# Reading the interface between a minibinder and an EamA-like transporter protein

The target is an EamA-like transporter family protein from Bradyrhizobium, possibly a single domain of it: MDVLQISIAALPFLLSLVSRSSKAIAPCLLASIFTVLLGEEPHRAVVAWCVGVLIAAVALRERLRTI

The starting design is a 92-residue minibinder: SEEELKKELKKTTIAGIIAIITTHLITVATIYIIHEIAEELKKEGPPEEVEEIKEILQIIAHIIGAILDITIIAKTGKKQDKIEEELKKLRQ

The predicted pose of the binder on its target:
Amino acid sequence: MDVLQISIAALPFLLSLVSRSSKAIAPCLLASIFTVLLGEEPHRAVVAWCVGVLIAAVALRERLRTI
Amino acid sequence: SEEELKKELKKTTIAGIIAIITTHLITVATIYIIHEIAEELKKEGPPEEVEEIKEILQIIAHIIGAILDITIIAKTGKKQDKIEEELKKLRQ
Repeated sequence: MDVLQISIAALPFLLSLVSRSSKAIAPCLLASIFTVLLGEEPHRAVVAWCVGVLIAAVALRERLRTI
Repeated sequence: SEEELKKELKKTTIAGIIAIITTHLITVATIYIIHEIAEELKKEGPPEEVEEIKEILQIIAHIIGAILDITIIAKTGKKQDKIEEELKKLRQ
């Protein structure tokens, strides 16, 4: 199950790479790292993951809006 | 035309998002199925050997998933860059 958690935790970072926004990549990477580190505390890990997904979603929305 | 390039860039970006989400759903489903099969096999066979095989298969599934993720990001990025370059030429 720990390997599964790493795969899910990487999602915000991978989505930030699709956005091509250098401003979003670092925060999403940090959010993914914190999700892995907080894995023993599921409520905190979920919060870190959600923050990362939100940052990635904002970056993707901005990219799609500016096209 | 500029409008066609804009539409294609948007389509490419959305396709990349969907592909990444799909890859993670498939990886999660595969890992779950491997876990359920392994638990069933432990009832019939040696549990330590079944557990080792389970772990190897789950690692392989993650490696395949990571390769797919890298491929999707690389292909999506190339297409995004090409379309953006063409748009810049039209806007000069």

The site on the target is mostly helical and hydrophobic. One stretch runs from V3, L4, I6, S7 and I8 through L11, L14, L15, L17 and V18, with W49, L60, L64 and I67 contributed by later parts of the chain. Its charged residues are D2, R20 and R63. The binder offers two helices, called helix 1 and helix 2 here.

All structures and effects on binding described below are computed predictions, and none is a laboratory measurement. Each mutant is made from the baseline, the best design so far, and compared with it. The first baseline is the starting design, which has no reliably predicted position on the target.

## Around target residues I6 to L11

The first mutant combines H24Y and H35E in binder helix 1, and predicted affinity rises. The binder now takes up a defined position, with Y24 lying against target I8 and L11 and hydrogen bonding to the backbone of I8. Binder E35 makes no consistent contact.

Tyrosine offers a broad ring for aliphatic neighbours and a hydroxyl for the main chain, which makes it the likelier contributor, although this mutant does not separate the replacements. Both enter the baseline.

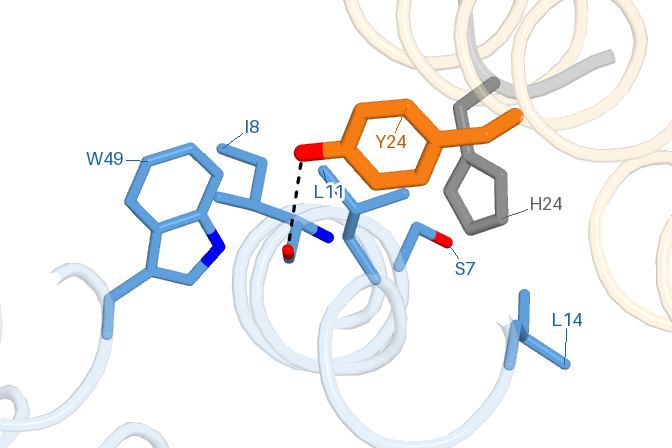
Binder H24Y, with the old side chain in gray and the new one in orange, is shown beside target S7, I8, L11, L14 and W49 in blue. Throughout, dashed lines are the polar contacts of just the one model drawn; a bond that most other predictions lack is treated as absent in the text.

H62F, in binder helix 2, is predicted to improve binding greatly. The histidine rests against target V3 and I6, whereas the phenylalanine meets S7. Helix 1 adjusts as well: binder T13 reaches target I67, binder I17 reaches target V18, and Y24 gains a hydrogen bond to the backbone of target S7. Meanwhile binder I14 leaves target L64, and Y24 and V28 lose their packing against target I8.

A nonpolar ring probably suits this largely hydrophobic patch because it has no nitrogen atoms to strip of water on burial. F62 is carried forward.

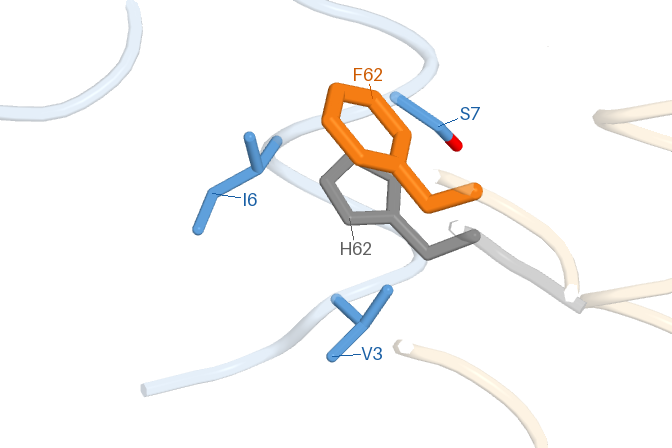
Binder H62F is shown with target V3, I6 and S7.

## The hydrophobic surface at target L14, V18 and L64

With I20T, I21E and V28A together in helix 1, predicted affinity falls sharply. In the baseline, binder I20 covers target L14 and V18, I21 touches target L15, and V28 touches target S7. The mutant can no longer be placed reliably.

Each replacement removes nonpolar surface, and glutamate also brings a charge toward a leucine. Any of these could contribute to the loss, and the baseline stays as it is.

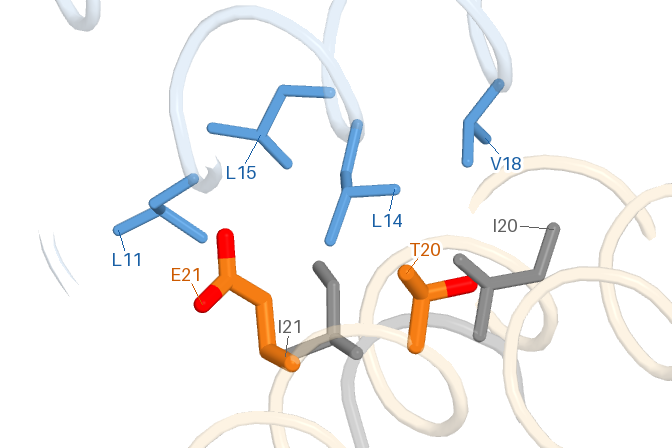
Binder I20T and I21E appear alongside target L11, L14, L15 and V18.

The pair I17T and I21A, also in helix 1, strongly underperforms in silico. Binder I17 spans target V18 and L60, but threonine keeps only V18. Alanine at 21 gives up the contact with target L15, and binder T13 parts from target I67.

The likely lesson is that this surface needs side chains long enough to reach its leucines, though the share of each replacement is unknown. Both isoleucines stay.

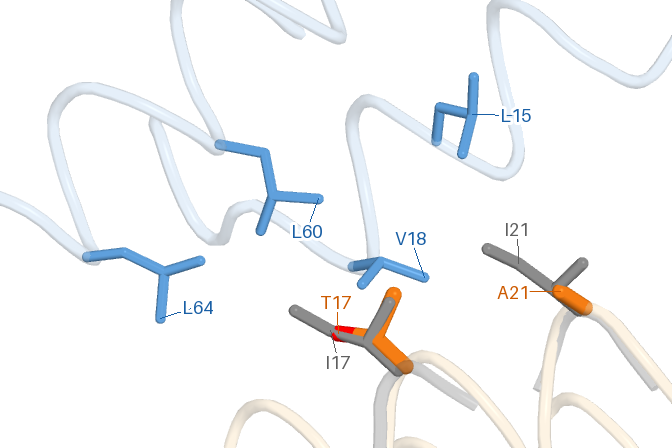
Binder I17T and I21A are drawn with target L15, V18, L60 and L64.

D69A in helix 2 is predicted to be helpful. The aspartate lies against target L14, which the alanine only grazes. Elsewhere, binder I14 regains target L64, and Y24 and V28 return to target I8. Binder T13 loses target I67, I20 loses target L14, and Y24 loses its hydrogen bond to target S7.

A contact is not necessarily favorable. A carboxylate beside a leucine sheds water without gaining a polar partner, and removing that cost plausibly explains the gain. A69 joins the baseline.

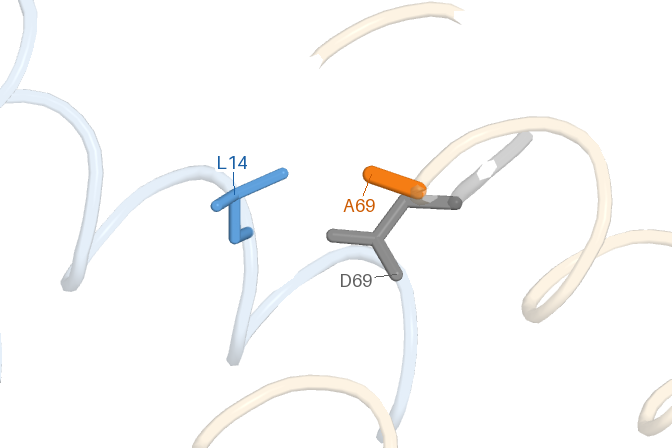
Binder D69A is shown next to target L14.

When helix 1 carries I14R, predicted binding is reduced. Arginine touches target L64 just as isoleucine does. Binder K10 also reaches L64 and F62 reaches target V3, while Y24 loses target L14.

These shifts do not clearly explain the result. One possibility is that a flexible, charged side chain is a poorer partner for leucine than a compact hydrocarbon. The baseline keeps I14.

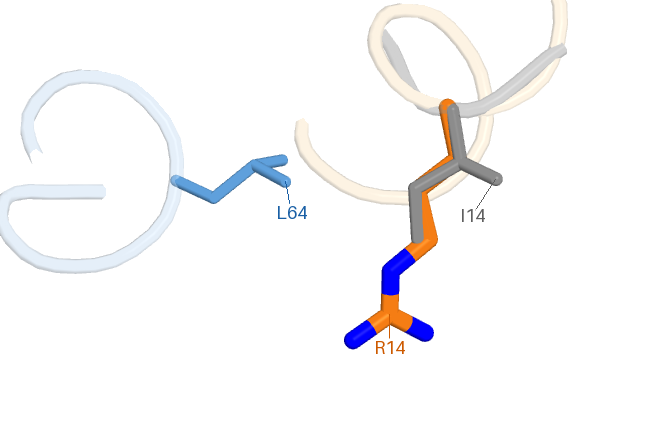
Binder I14R is shown with target L64.

## The target's N-terminal stretch

Q58K in helix 2 leaves predicted binding essentially unchanged. The glutamine rests on target V3, and the lysine trades this for a salt bridge with target D2. Binder I20 gains target L14 and F62 gains target V3, but binder Y24, I31 and Y32 lose target L14, V3 and L4, respectively.

Salt bridges often yield little when water competes for both charges, and the packing changes may offset any benefit here. The mutant is not adopted.

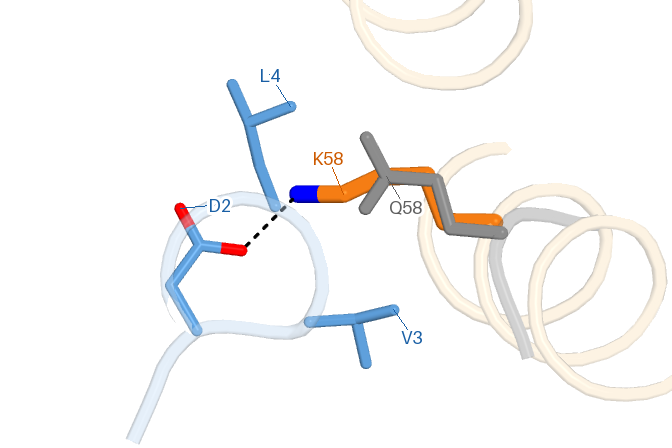
Binder Q58K appears with target D2, V3 and L4.

The combination of K10V, V28F and F62T is predicted to impair binding severely. In the baseline, binder K10 lies along target I67, V28 against target S7 and I8, and F62 against target I6 and S7. No dependable complex emerges for the mutant.

Phenylalanine may be too bulky at 28, threonine too small to stand in for the ring at 62, and valine too short at 10. These possibilities cannot be told apart, and none of the replacements is kept.

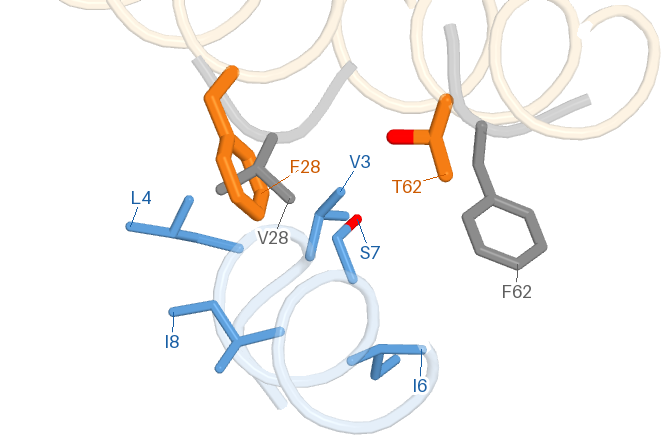
Binder V28F and F62T are drawn with target V3, L4, I6, S7 and I8.

V28P on its own makes predicted affinity fall steeply. The valine fits against target S7 and I8, whereas the proline mutant has no well-defined binding position. Proline lacks the amide hydrogen needed for a helical hydrogen bond and crowds the preceding turn. It probably distorts helix 1 just one turn from binder Y24. V28 remains.

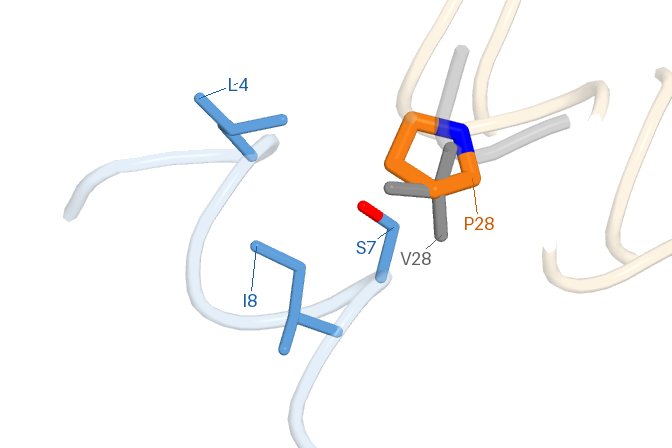
Binder V28P is shown beside target L4, S7 and I8.

## From target I8 to the arginines R20 and R63

Together, Y24H, A69L and G77P are predicted to be very harmful. Baseline Y24 hydrogen bonds to the backbone of target I8 and nestles among target I8, L11 and L14. In helix 2, A69 and G77 only brush target L14 and R20, respectively. The mutant's placement is uncertain.

Histidine cannot reproduce the reach of the tyrosine hydroxyl, leucine may crowd the interface, and proline may bend helix 2, so no single cause can be assigned. The baseline is retained.

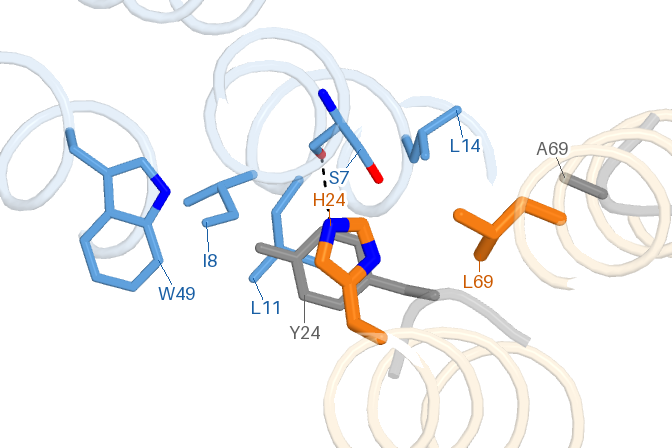
Binder Y24H and A69L appear with target S7, I8, L11, L14 and W49.

E84D, in helix 2, underperforms the baseline in silico. Both acids form a salt bridge with target R63, and binder F62 even gains a contact with target V3, so the contacts do not account for the drop. Aspartate is shorter by a methylene and is a poorer helix former, either of which might matter. E84 stays.

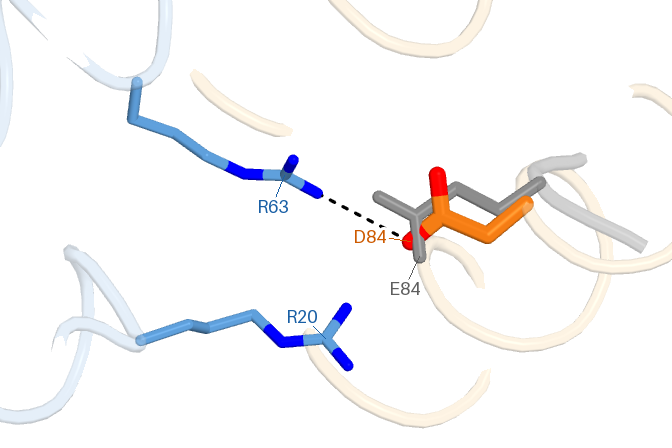
Binder E84D is shown with target R20 and R63.

## Along the target from D2 to V18

Predicted binding is greatly reduced by Q58H, I59V and F62A, a cluster in helix 2. Before the change, binder Q58 rests on target V3, I59 skims the same residue, and F62 covers target I6 and S7. Afterward the binder finds no convincing position.

Loss of the ring is a natural suspect given the effect of H62F, but the accompanying replacements prevent a firm conclusion. The mutant is set aside.

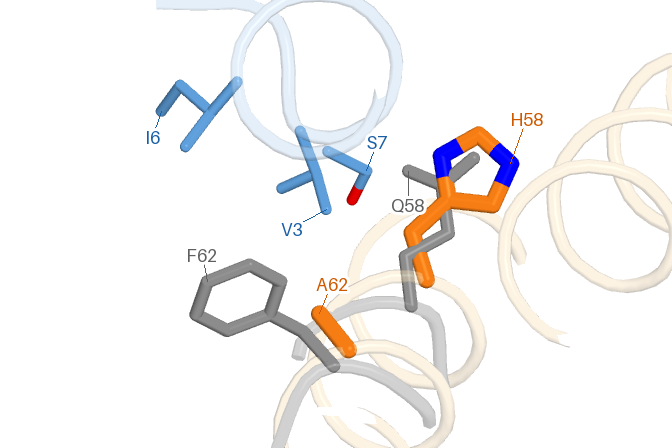
Binder F62A and Q58H are drawn beside target V3, I6 and S7.

K10W with G16F, both in helix 1, underperforms by a wide margin in silico. Baseline K10 contacts target I67, and G16 makes only glancing contact with target V18. With both aromatic residues present, no reliable complex is predicted.

Glycine can allow helices to approach closely, so a phenylalanine there may hold them apart. The tryptophan could also be at fault, and neither is carried forward.

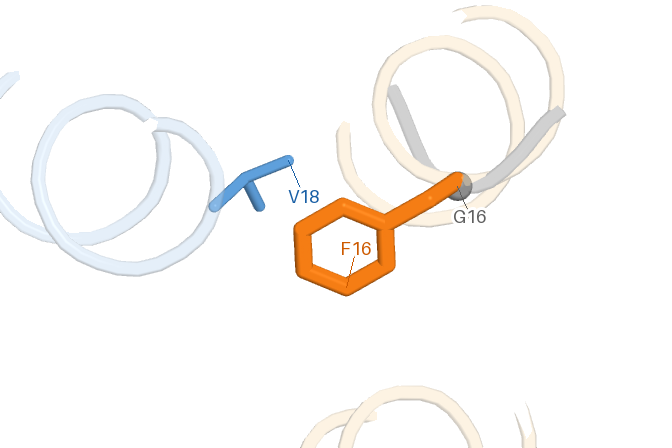
Binder G16F is laid onto the baseline's pose, next to target V18.

G16A in helix 1, combined with Q58K and I59D in helix 2, is predicted to improve binding. Binder K58 forms a salt bridge with target D2 while preserving the contact that glutamine makes with target V3. A16 and D59, like their predecessors, only graze target V18 and V3, respectively. Binder I20 regains target L14, while Y24 loses L14, F62 loses target S7, and Q80 loses a hydrogen bond to target R20.

Since Q58K alone is neutral in the same baseline, the gain seems to need at least one of its companions. Alanine may steady helix 1 with little added bulk, and aspartate may influence how the neighbouring lysine sits. All three enter the baseline.

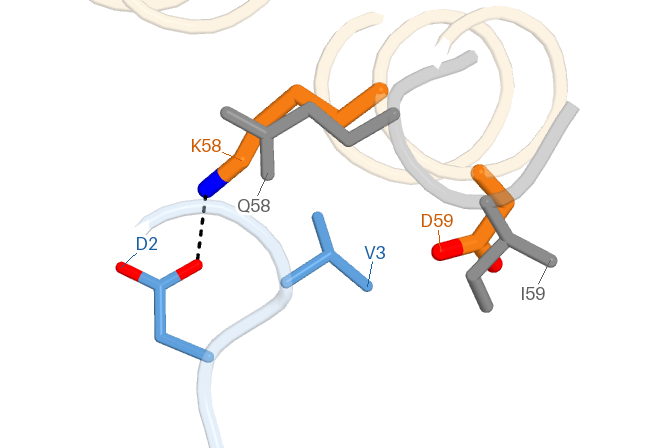
Binder Q58K and I59D are shown with target D2 and V3.

With Y24N in helix 1 and Q80K in helix 2, predicted affinity falls a long way. Baseline Y24 hydrogen bonds to the backbone of target I8 and lies against I8 and L11, while Q80 sits at the fringe of target R20 and R63. The mutant cannot be positioned with confidence.

Asparagine has neither the ring nor the reach of tyrosine, and lysine brings a positive charge near the arginines. Both are plausible costs, and the baseline keeps Y24 and Q80.

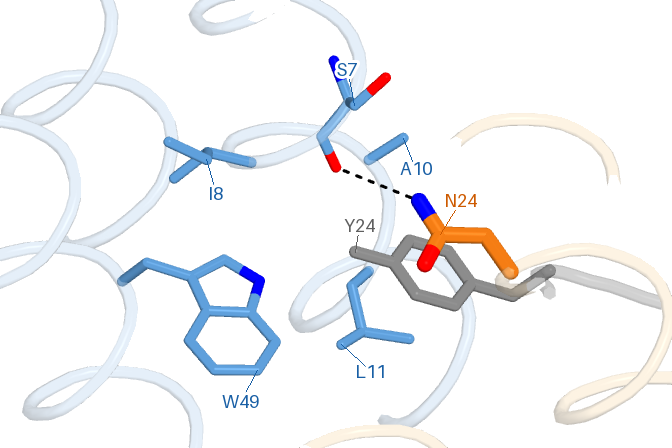
Binder Y24N appears with target S7, I8, A10, L11 and W49.

Y32R in helix 1 is predicted to be harmless, with no real gain. Either side chain lies against target L4, so the aliphatic stem of arginine can apparently substitute for the ring. Position 32 may leave the charge more accessible to water than binder position 14 does. The baseline retains Y32.

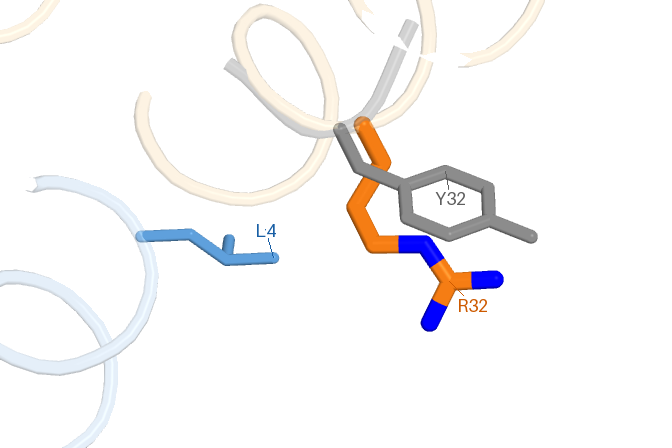
Binder Y32R is shown beside target L4.

## The interface as a whole

The best design carries G16A, H24Y, H35E, Q58K, I59D, H62F and D69A. It far outperforms the start in silico and has a confidently predicted interface.

Its sequence is: SEEELKKELKKTTIAAIIAIITTYLITVATIYIIEEIAEELKKEGPPEEVEEIKEILKDIAFIIGAILAITIIAKTGKKQDKIEEELKKLRQ

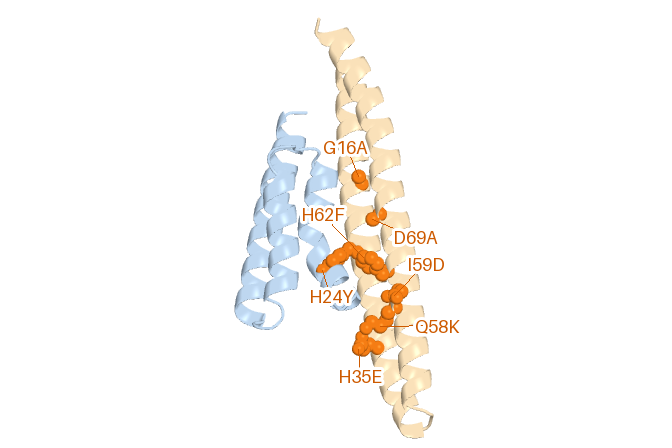
The whole final complex shows the target in pale blue and the binder in pale orange, with side chains that differ from the start as orange spheres.

The predictions favor a long, mostly hydrophobic binder face with aromatic residues at 24 and 62. Y24 joins packing against target I8 and L11 to a backbone hydrogen bond, and F62, the most strongly supported single replacement, covers target V3 and I6. Branched aliphatic side chains fill out the face: I14 on target L64, I17 on target L60, I20 on target L14 and V18, and V28 on target S7 and I8. Binder K6, L9 and K10 surround target I67, while the untested T13, I31 and I73 meet target L64, L4 and L17, respectively. Position 32 accepts tyrosine or arginine.

Complementary charges border this face. Binder K58 pairs with target D2, D81 with target R20, and E84 with target R63, where glutamate is favored over aspartate. Binder E35 remains near the like charge of target D2, with an effect that is never isolated.

The predictions favor small residues at binder positions 16 and 69, and they disfavor arginine at 14, aspartate at 69 and proline at 28. On the less direct evidence of combined replacements, they also argue against shrinking the aromatic residues, putting short or polar side chains at 17, 20 and 21, and adding bulky rings at 10, 16 or 28.